# Mutating a nanobody against CynR

The surface that this nanobody covered on CynR, an HTH-type transcriptional regulator from Gammaproteobacteria, combined a helical face, a short loop and an exposed strand edge. CDR2 lay against the helices, CDR3 ran along the loop and strand, and CDR1 added polar contacts. Nothing was measured: all structures and effects on binding were computed.

Target sequence: MLNTHHLETFKTLVETGSFTQTAQRLGLTQPAVSQHIKKLEQGLGATLLVRHGRTTELTAAGKVLVQHINELENCYARFISQWDKRIAGSKKEMDQLAVG

Starting nanobody: QVQLQESGGGLVQAGGSLRLSCTTSGFTSDLGRISWFRQAPGEEREFVGAIHIVFGSTDYADSVKGRFTISRDNAKNTFYLQMNSLKTEDTAVYYCAARDITIIDEDNPEEFFYWGQGTQVTVSS

Predicted structure:
């Protein structure tokens, strides 16, 4: 599983469109933002960003990761929702048995 | 080439509502963020709000939170700015802007926005 903090950095970078704004929003330095992206690239075996003069562009792999980040977050949200129902339901059932 | 066209501006009384539209055309498949800005005479252009197309997240300036809402239609070529509880201070030319999801800048991404021509909103007391 890729590092979730590094994924958050990548998502924020795409959302803001700016390394500086990403660093400010996350309380990181700009080199730390770049290092998080580099770690993701190492884990995926593909580059996510490529420099073109003053700007940086997403690669094809970068676009794929953007497309799937929502699916990763949705999966986690579904897990948490089901987990809360199971734990809340189990606790309620156990509390009822202890009383009754 | 991405093109943006605003519509729906006009004259409205304070407390009223107005819905602006932003229609996008051209190479829209890579658009990542649609933003609304406004500029009153003699003032700098100010951020109003934005929606990120892929992530669905919205963001609003504090001055409009709770009164303005950004949405998109199902055809995904038109974005709306619903403005409720309008104040005279909301009087401005409103612009929509779009950013290509693939372009990331060191400091200021606004240099790479595609801009509409603007539509006038006038809120009278």
């Amino acid at each position: 599983m890729l590092n979730t903090h590094h994924l958050e950095t990548f998502k924020t970078l795409v959302e803001t469109g700016s390394f500086t704004q990403t660093a400010q929003r996350l309380g990181l330095t700009q080199p730390a933002v770049s290092q998080h992206i580099k770690k993701l690239e190492q884990g995926l075996g593909a580059t996510l960003l490529v420099r073109h003069g003053r700007t940086t562009e997403l690669t094809a792999a970068g676009k794929v990761l953007v497309q799937h980040i929502n699916e990763l977050e949705n999966c986690y949200a579904r897990f948490i929702s089901q987990w809360d129902k199971r734990i809340a339901g189990s606790k309620k059932e156990m509390d009822q048995l202890a009383v009754g | 080439q991405v093109q943006l066209q605003e519509s729906g501006g006009g004259l409205v009384q304070a407390g009223g509502s107005l819905r602006l539209s932003c229609t996008t055309s051209g190479f829209t498949s890579d658009l990542g963020r649609i933003s609304w800005f406004r500029q009153a005479p003699g003032e700098e252009r100010e951020f109003v709000g934005a929606i990120h197309i892929v992530f669905g997240s919205t963001d609003y300036a504090d001055s409009v939170k709770g009164r303005f809402t950004i949405s998109r239609d199902n055809a995904k070529n038109t974005f709306y700015l619903q403005m409720n509880s309008l104040k005279t201070e909301d009087t401005a030319v409103y612009y929509c802007a779009a950013r290509d999801i693939t372009i990331i800048d060191e400091d200021n991404p606004e240099e790479f926005f595609y801009w509409g021509q603007g539509t006038q909103v006038t809120v009278s007391s």

Residues are numbered sequentially along each chain, not by an antibody scheme. Each mutant was compared with the working design, meaning the best design up to that point.

## 1. F55V/R99F/E106W

When F55V/R99F/E106W was modeled, the complex was greatly destabilized. Binder Phe55 had rested among target Lys11, Val14, Glu15, Val66, Ile69 and Asn70. Binder Arg99 had hydrogen-bonded to the backbone of target Val14 and Glu15, and binder Glu106 to target Gln30. The mutant could not be placed reliably. Valine may have underfilled the phenylalanine's site, but the three effects could not be separated.

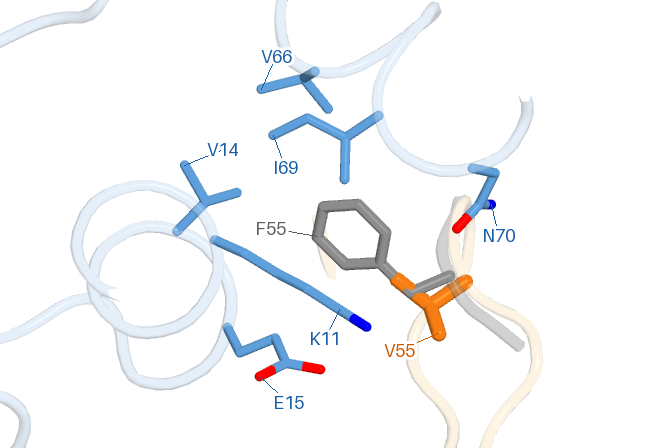
F55V laid onto the earlier pose, with the old side chain gray, the new one orange, and target Lys11, Val14, Glu15, Val66, Ile69 and Asn70 blue. In every panel, a dashed line is a polar contact in that particular model; the text goes by what most predictions agree on, which may be fewer bonds.

## 2. E106P

Where E106P was made, predicted affinity was essentially preserved. Proline gave up the hydrogen bond to target Gln30 and only grazed target Gly17 and Thr55. Binder Asp105 meanwhile gained contact with target Ser18 and a hydrogen bond to the target's Phe19 backbone, which may have compensated. The mutation was not kept.

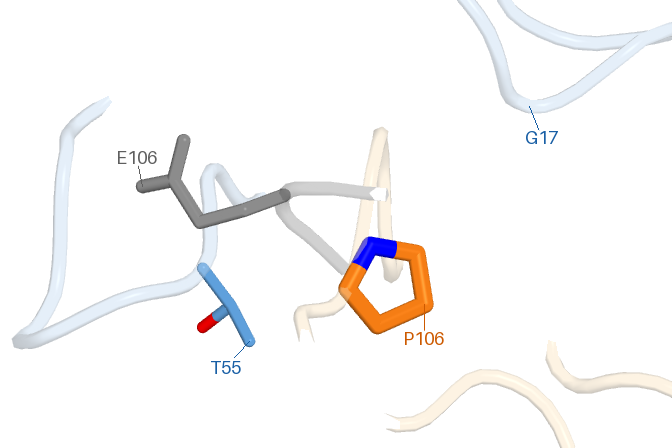
E106P beside target Gly17 and Thr55, with the old binder laid onto the new pose.

## 3. D30N/V54T/I103T

For binding to CynR, D30N/V54T/I103T was predicted to be unfavorable. Binder Asp30 had formed a salt bridge with target Lys63, binder Val54 had leaned on target Val66, and binder Ile103 had brushed target Gly17 and Thr56. No dependable arrangement emerged for the mutant. The lost charge or either of the more polar threonines could have been responsible.

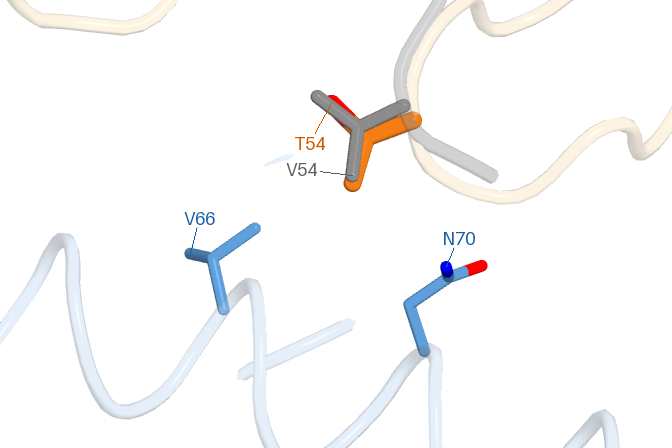
V54T with target Val66 and Asn70.

## 4. F55S/R99K/F112N

The modeled grip of the F55S/R99K/F112N mutant loosened. It removed the binder's Phe55 ring from the helices, its Phe112 ring from target Thr55, and the arginine that had bonded to the target backbone. Loss of aromatic packing was a reasonable explanation, although the binding geometry was uncertain and no single mutation could be blamed.

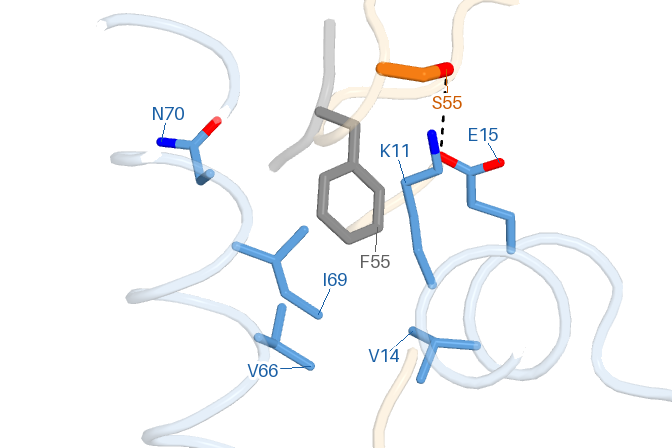
F55S among target Lys11, Val14, Glu15, Val66, Ile69 and Asn70.

## 5. I103R

Mutant I103R, evaluated against CynR, showed a loss in predicted affinity. The isoleucine had made only glancing contact with target Gly17 and Thr56, and the mutant had no trustworthy placement, so the contacts did not explain the loss. A long, charged side chain may have been hard to accommodate beside the strand.

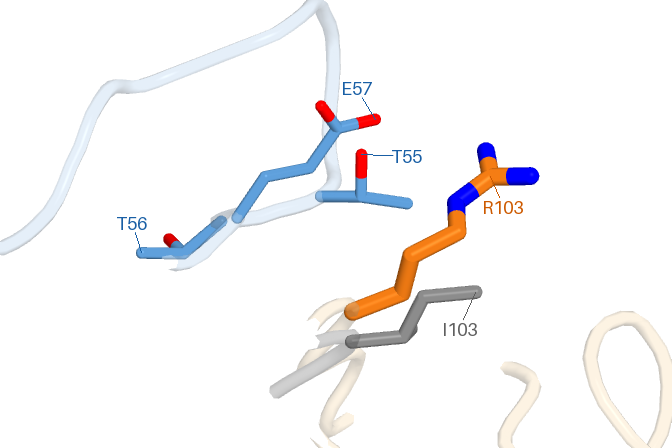
I103R beside target Thr55, Thr56 and Glu57.

## 6. S57R

The modeled interface after S57R was plausibly as stable as before. Serine had hydrogen-bonded to target Glu15, whereas arginine lay against target Glu15 and Arg25. The added contact may have been canceled by the lost bond and the nearby positive charge of Arg25. The starting nanobody remained the working design.

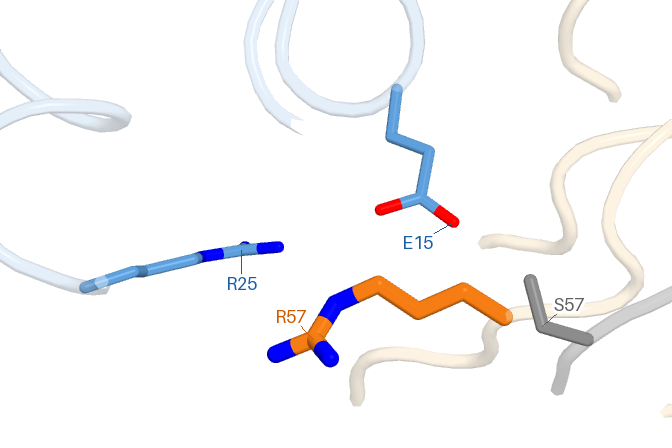
S57R with target Glu15 and Arg25.

## 7. F55Q/R99T/E111W

When F55Q/R99T/E111W was modeled, the complex was severely destabilized. The mutations replaced the binder's Phe55 ring with a polar amide, shortened its backbone-binding Arg99, and removed the charge that had paired its Glu111 with target Arg54. New contacts could not be assigned with confidence, and any of these losses might have contributed.

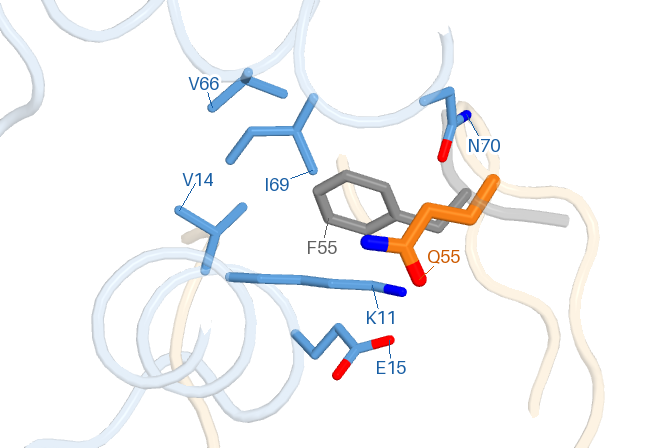
F55Q laid onto the earlier pose, among target Lys11, Val14, Glu15, Val66, Ile69 and Asn70.

## 8. I104K

Where I104K was made, predicted affinity fell sharply. Binder Ile104 had nestled among target Leu13, Gly17, Phe19 and Thr56, while its backbone hydrogen-bonded to that of Thr56. The mutant found no convincing bound position, probably because lysine would have had to shed water from its charged tip to enter this largely nonpolar site.

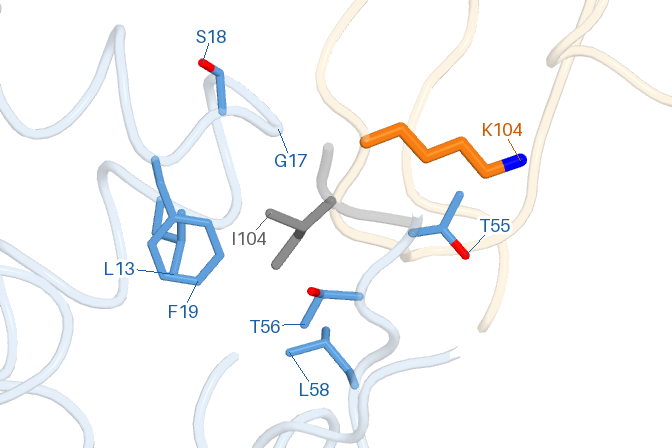
I104K with target residues including Leu13, Gly17, Phe19, Thr56 and Leu58.

## 9. R99L

R99L had no appreciable predicted effect on binding. Leucine lost the arginine's hydrogen bonds to the backbone of target Val14 and Glu15 and scarcely reached target Gly17, while binder Arg33 gained a bond to the backbone of target Thr16. The original bonds therefore seemed dispensable or replaceable. The mutation was not carried forward.

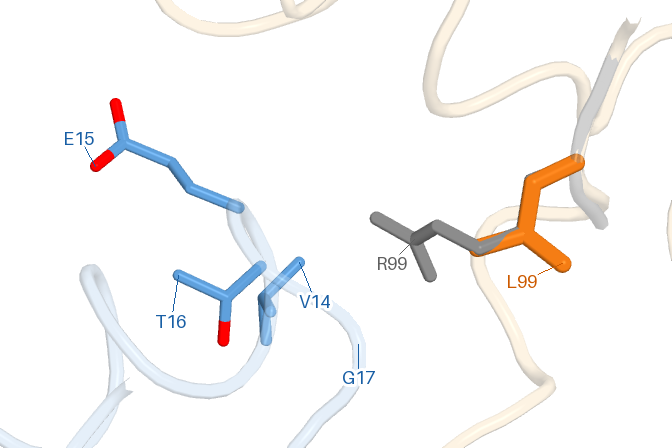
R99L near target Val14, Glu15, Thr16 and Gly17.

## 10. T102A

The predicted grip of the T102A mutant tightened, and it became the working design. Alanine kept the main-chain hydrogen bond with target Leu58 but lost the threonine's contact with target Lys63. The contacts alone did not explain the gain; a smaller side chain may have let the backbone settle more comfortably against the strand.

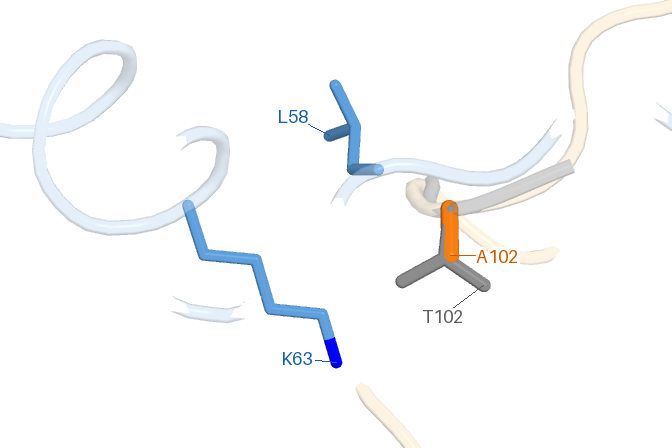
T102A with target Leu58 and Lys63.

## 11. I103R

Mutant I103R, now evaluated on the Ala102 background, again showed a loss in predicted affinity. Isoleucine had only skimmed target Gly17, Thr55 and Thr56, and the arginine mutant's position was again unresolved. The repeat suggested that even a lightly engaged position can restrict the choice of side chain, perhaps because its neighbors both paired with the target backbone.

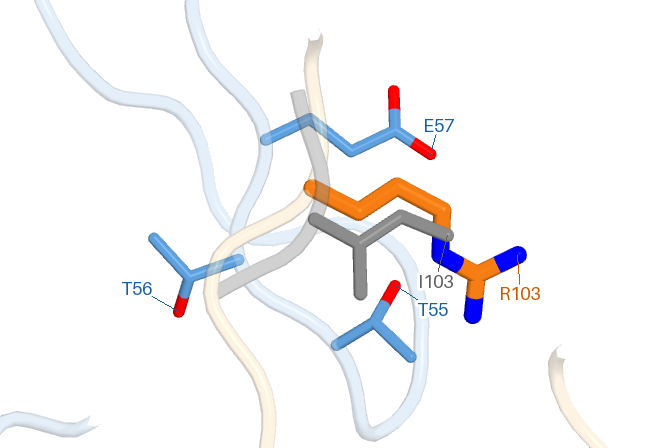
I103R alongside target Thr55, Thr56 and Glu57.

## 12. V54R

The modeled interface after V54R was plausibly far less stable. Binder Val54 had sat against target Val66 and Asn70, and no reliable complex was obtained with arginine. A bulky cation probably fitted poorly against this helix and may have disturbed the adjacent binder Phe55.

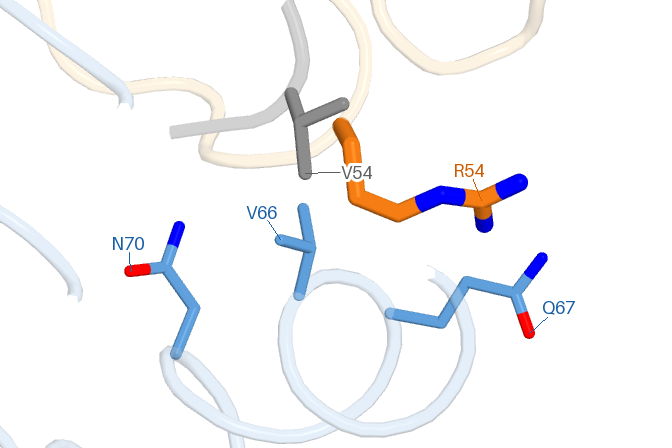
Binder mutation V54R against target Val66, Gln67 and Asn70.

## 13. F55S

When F55S was modeled alone, the complex was strongly destabilized. The ring had bridged target Lys11, Val14 and Glu15 on one helix and Val66, Ile69 and Asn70 on another. Small, polar serine presumably could not fill that space, and the mutant had no well-defined placement. This isolated the importance of binder Phe55, though it left unexplained why mutant 4, which included F55S on an earlier background, had suffered less.

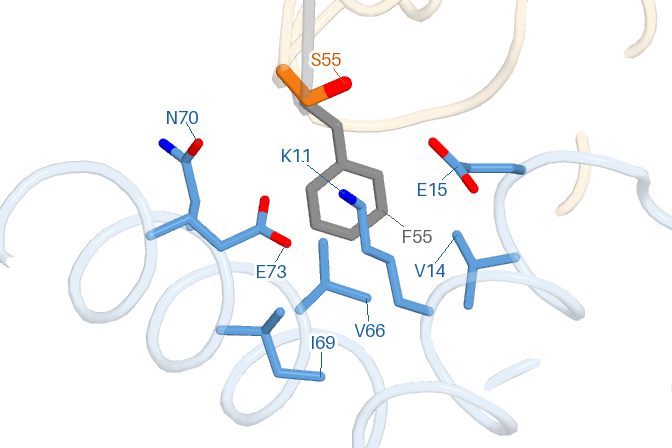
F55S laid onto the earlier pose, with target Lys11, Val14, Glu15, Val66, Ile69, Asn70 and Glu73.

## 14. R33K/I101L/D105V

Where R33K/I101L/D105V was made, predicted affinity climbed steeply, and all three mutations entered the working design. Binder Lys33 retained the arginine's hydrogen bond to the backbone of target Glu15. Binder Leu101 rested on target Leu58, whereas isoleucine had contacted target Val14. Binder Val105 kept the main-chain bond to target Gly17 and added one to target Phe19. The aspartate's original salt bridge with target Arg54 had already been absent before this change.

Binder Glu106 also gained hydrogen bonds through its backbone, to target Ser18 and to the main chain of target Phe19 and Thr20. Closer backbone pairing along CDR3 plausibly accounted for the improvement, but no one mutation could be credited.

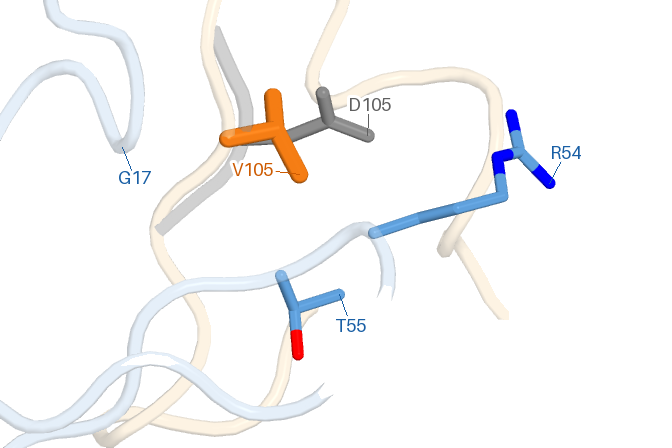
D105V with target Gly17, Arg54 and Thr55.

## 15. E106S

E106S had essentially no effect on computed binding and was not kept. Serine preserved the backbone bonding to target Thr20, although the bonds to target Ser18 and Phe19 disappeared. Together with the earlier proline mutant, this suggested that the glutamate side chain contributed little.

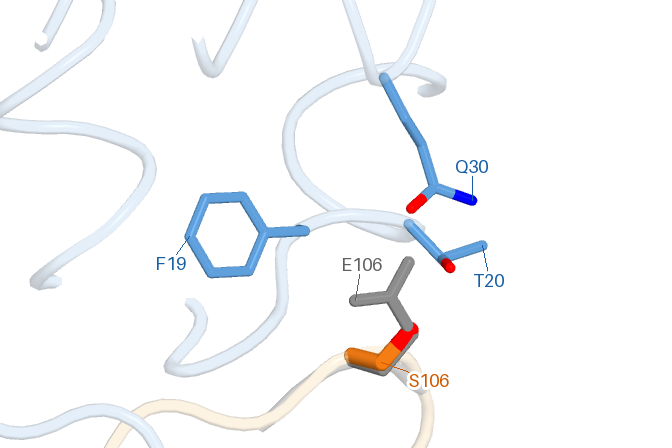
E106S near target Phe19, Thr20 and Gln30.

## 16. V105T

The modeled grip of the V105T mutant neither tightened nor loosened appreciably. Threonine, similar in shape to valine, kept the main-chain bonds with target Gly17 and Phe19 and added a hydrogen bond to the Gly17 backbone. That bond may only have repaid the cost of taking a hydroxyl out of water. Valine stayed in the working design.

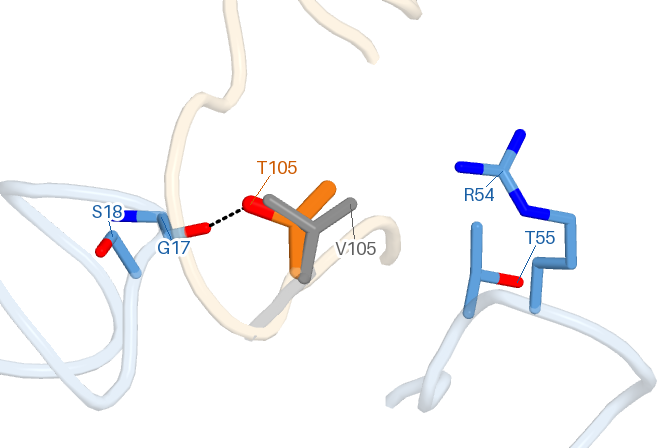
V105T with target Gly17, Ser18, Arg54 and Thr55.

## 17. I104V

Mutant I104V, assessed against CynR, showed a loss in predicted affinity. Valine still touched target Leu13, Gly17 and Phe19 and held the backbone bond with target Thr56, but it lost the isoleucine's packing against target Thr56 and Leu58. Being nonpolar was apparently not enough here: the side chain also had to fill the site.

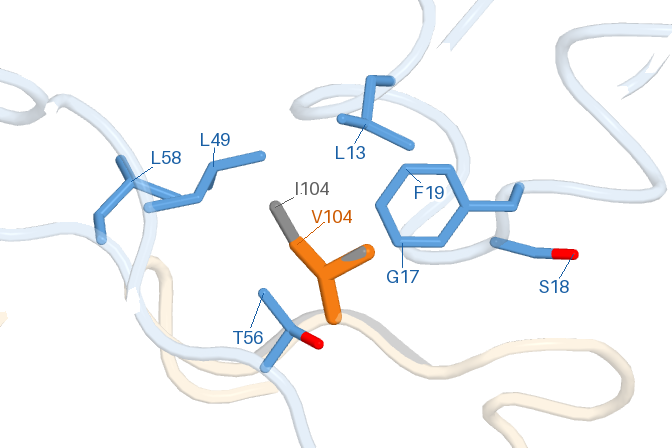
I104V with target residues including Leu13, Gly17, Phe19, Thr56 and Leu58.

## 18. R99K

The modeled interface after R99K was plausibly more stable, and the mutation was kept. Lysine gave up the arginine's bonds to the backbone of target Val14 and Glu15 and just brushed target Gly17. Leucine had done the same on an earlier background without benefit, so the contacts did not explain the gain. Keeping a positive charge on a slimmer side chain may have helped.

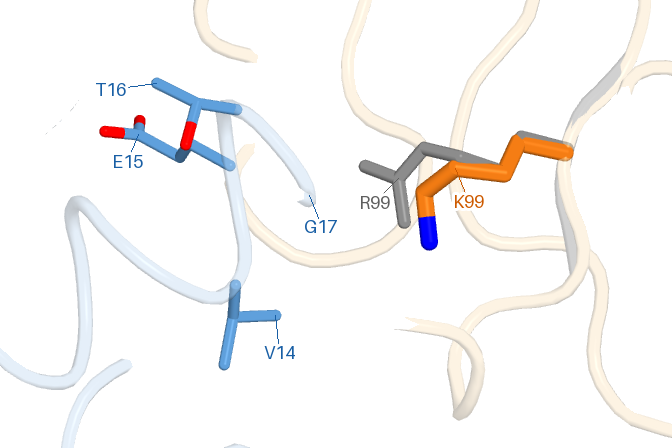
R99K near target Val14, Glu15, Thr16 and Gly17.

## The final design and what CynR favored

The best design overall carried R33K/R99K/I101L/T102A/D105V and was predicted to bind far better than the starting nanobody.

Final sequence: QVQLQESGGGLVQAGGSLRLSCTTSGFTSDLGKISWFRQAPGEEREFVGAIHIVFGSTDYADSVKGRFTISRDNAKNTFYLQMNSLKTEDTAVYYCAAKDLAIIVEDNPEEFFYWGQGTQVTVSS

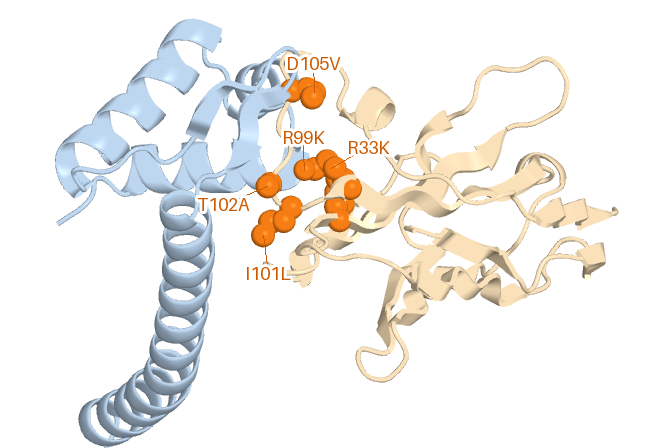
The whole final complex, with CynR pale blue, the nanobody pale orange, and the side chains changed by R33K/R99K/I101L/T102A/D105V as orange spheres.

The predictions favored a binder with two hydrophobic anchors: a large aromatic side chain, Phe55, between the target's helices, and a full-sized aliphatic one, Ile104, against target Leu13, Phe19 and Leu58. Beside them, binder Val54 and Ile103 both fared better than arginine.

They also favored a CDR3 whose backbone paired with the target, through binder positions 102 and 104 along the strand and 105 and 106 along target Gly17 to Thr20. Small alanine was preferred to threonine at binder position 102, valine and threonine served equally at 105, and 106 tolerated quite different side chains. Binder Lys33, Leu101 and Val105 were supported as an improvement only as a set. Lysine was preferred to arginine at binder position 99 despite making little contact.

The predictions argued against shrinking either anchor, putting a charge into the Ile104 site, or placing arginine at binder positions 54 and 103. Extra side-chain contacts from binder Arg57 or Thr105 brought no expected benefit, so filling the anchor sites and preserving the backbone pairing appeared to matter more.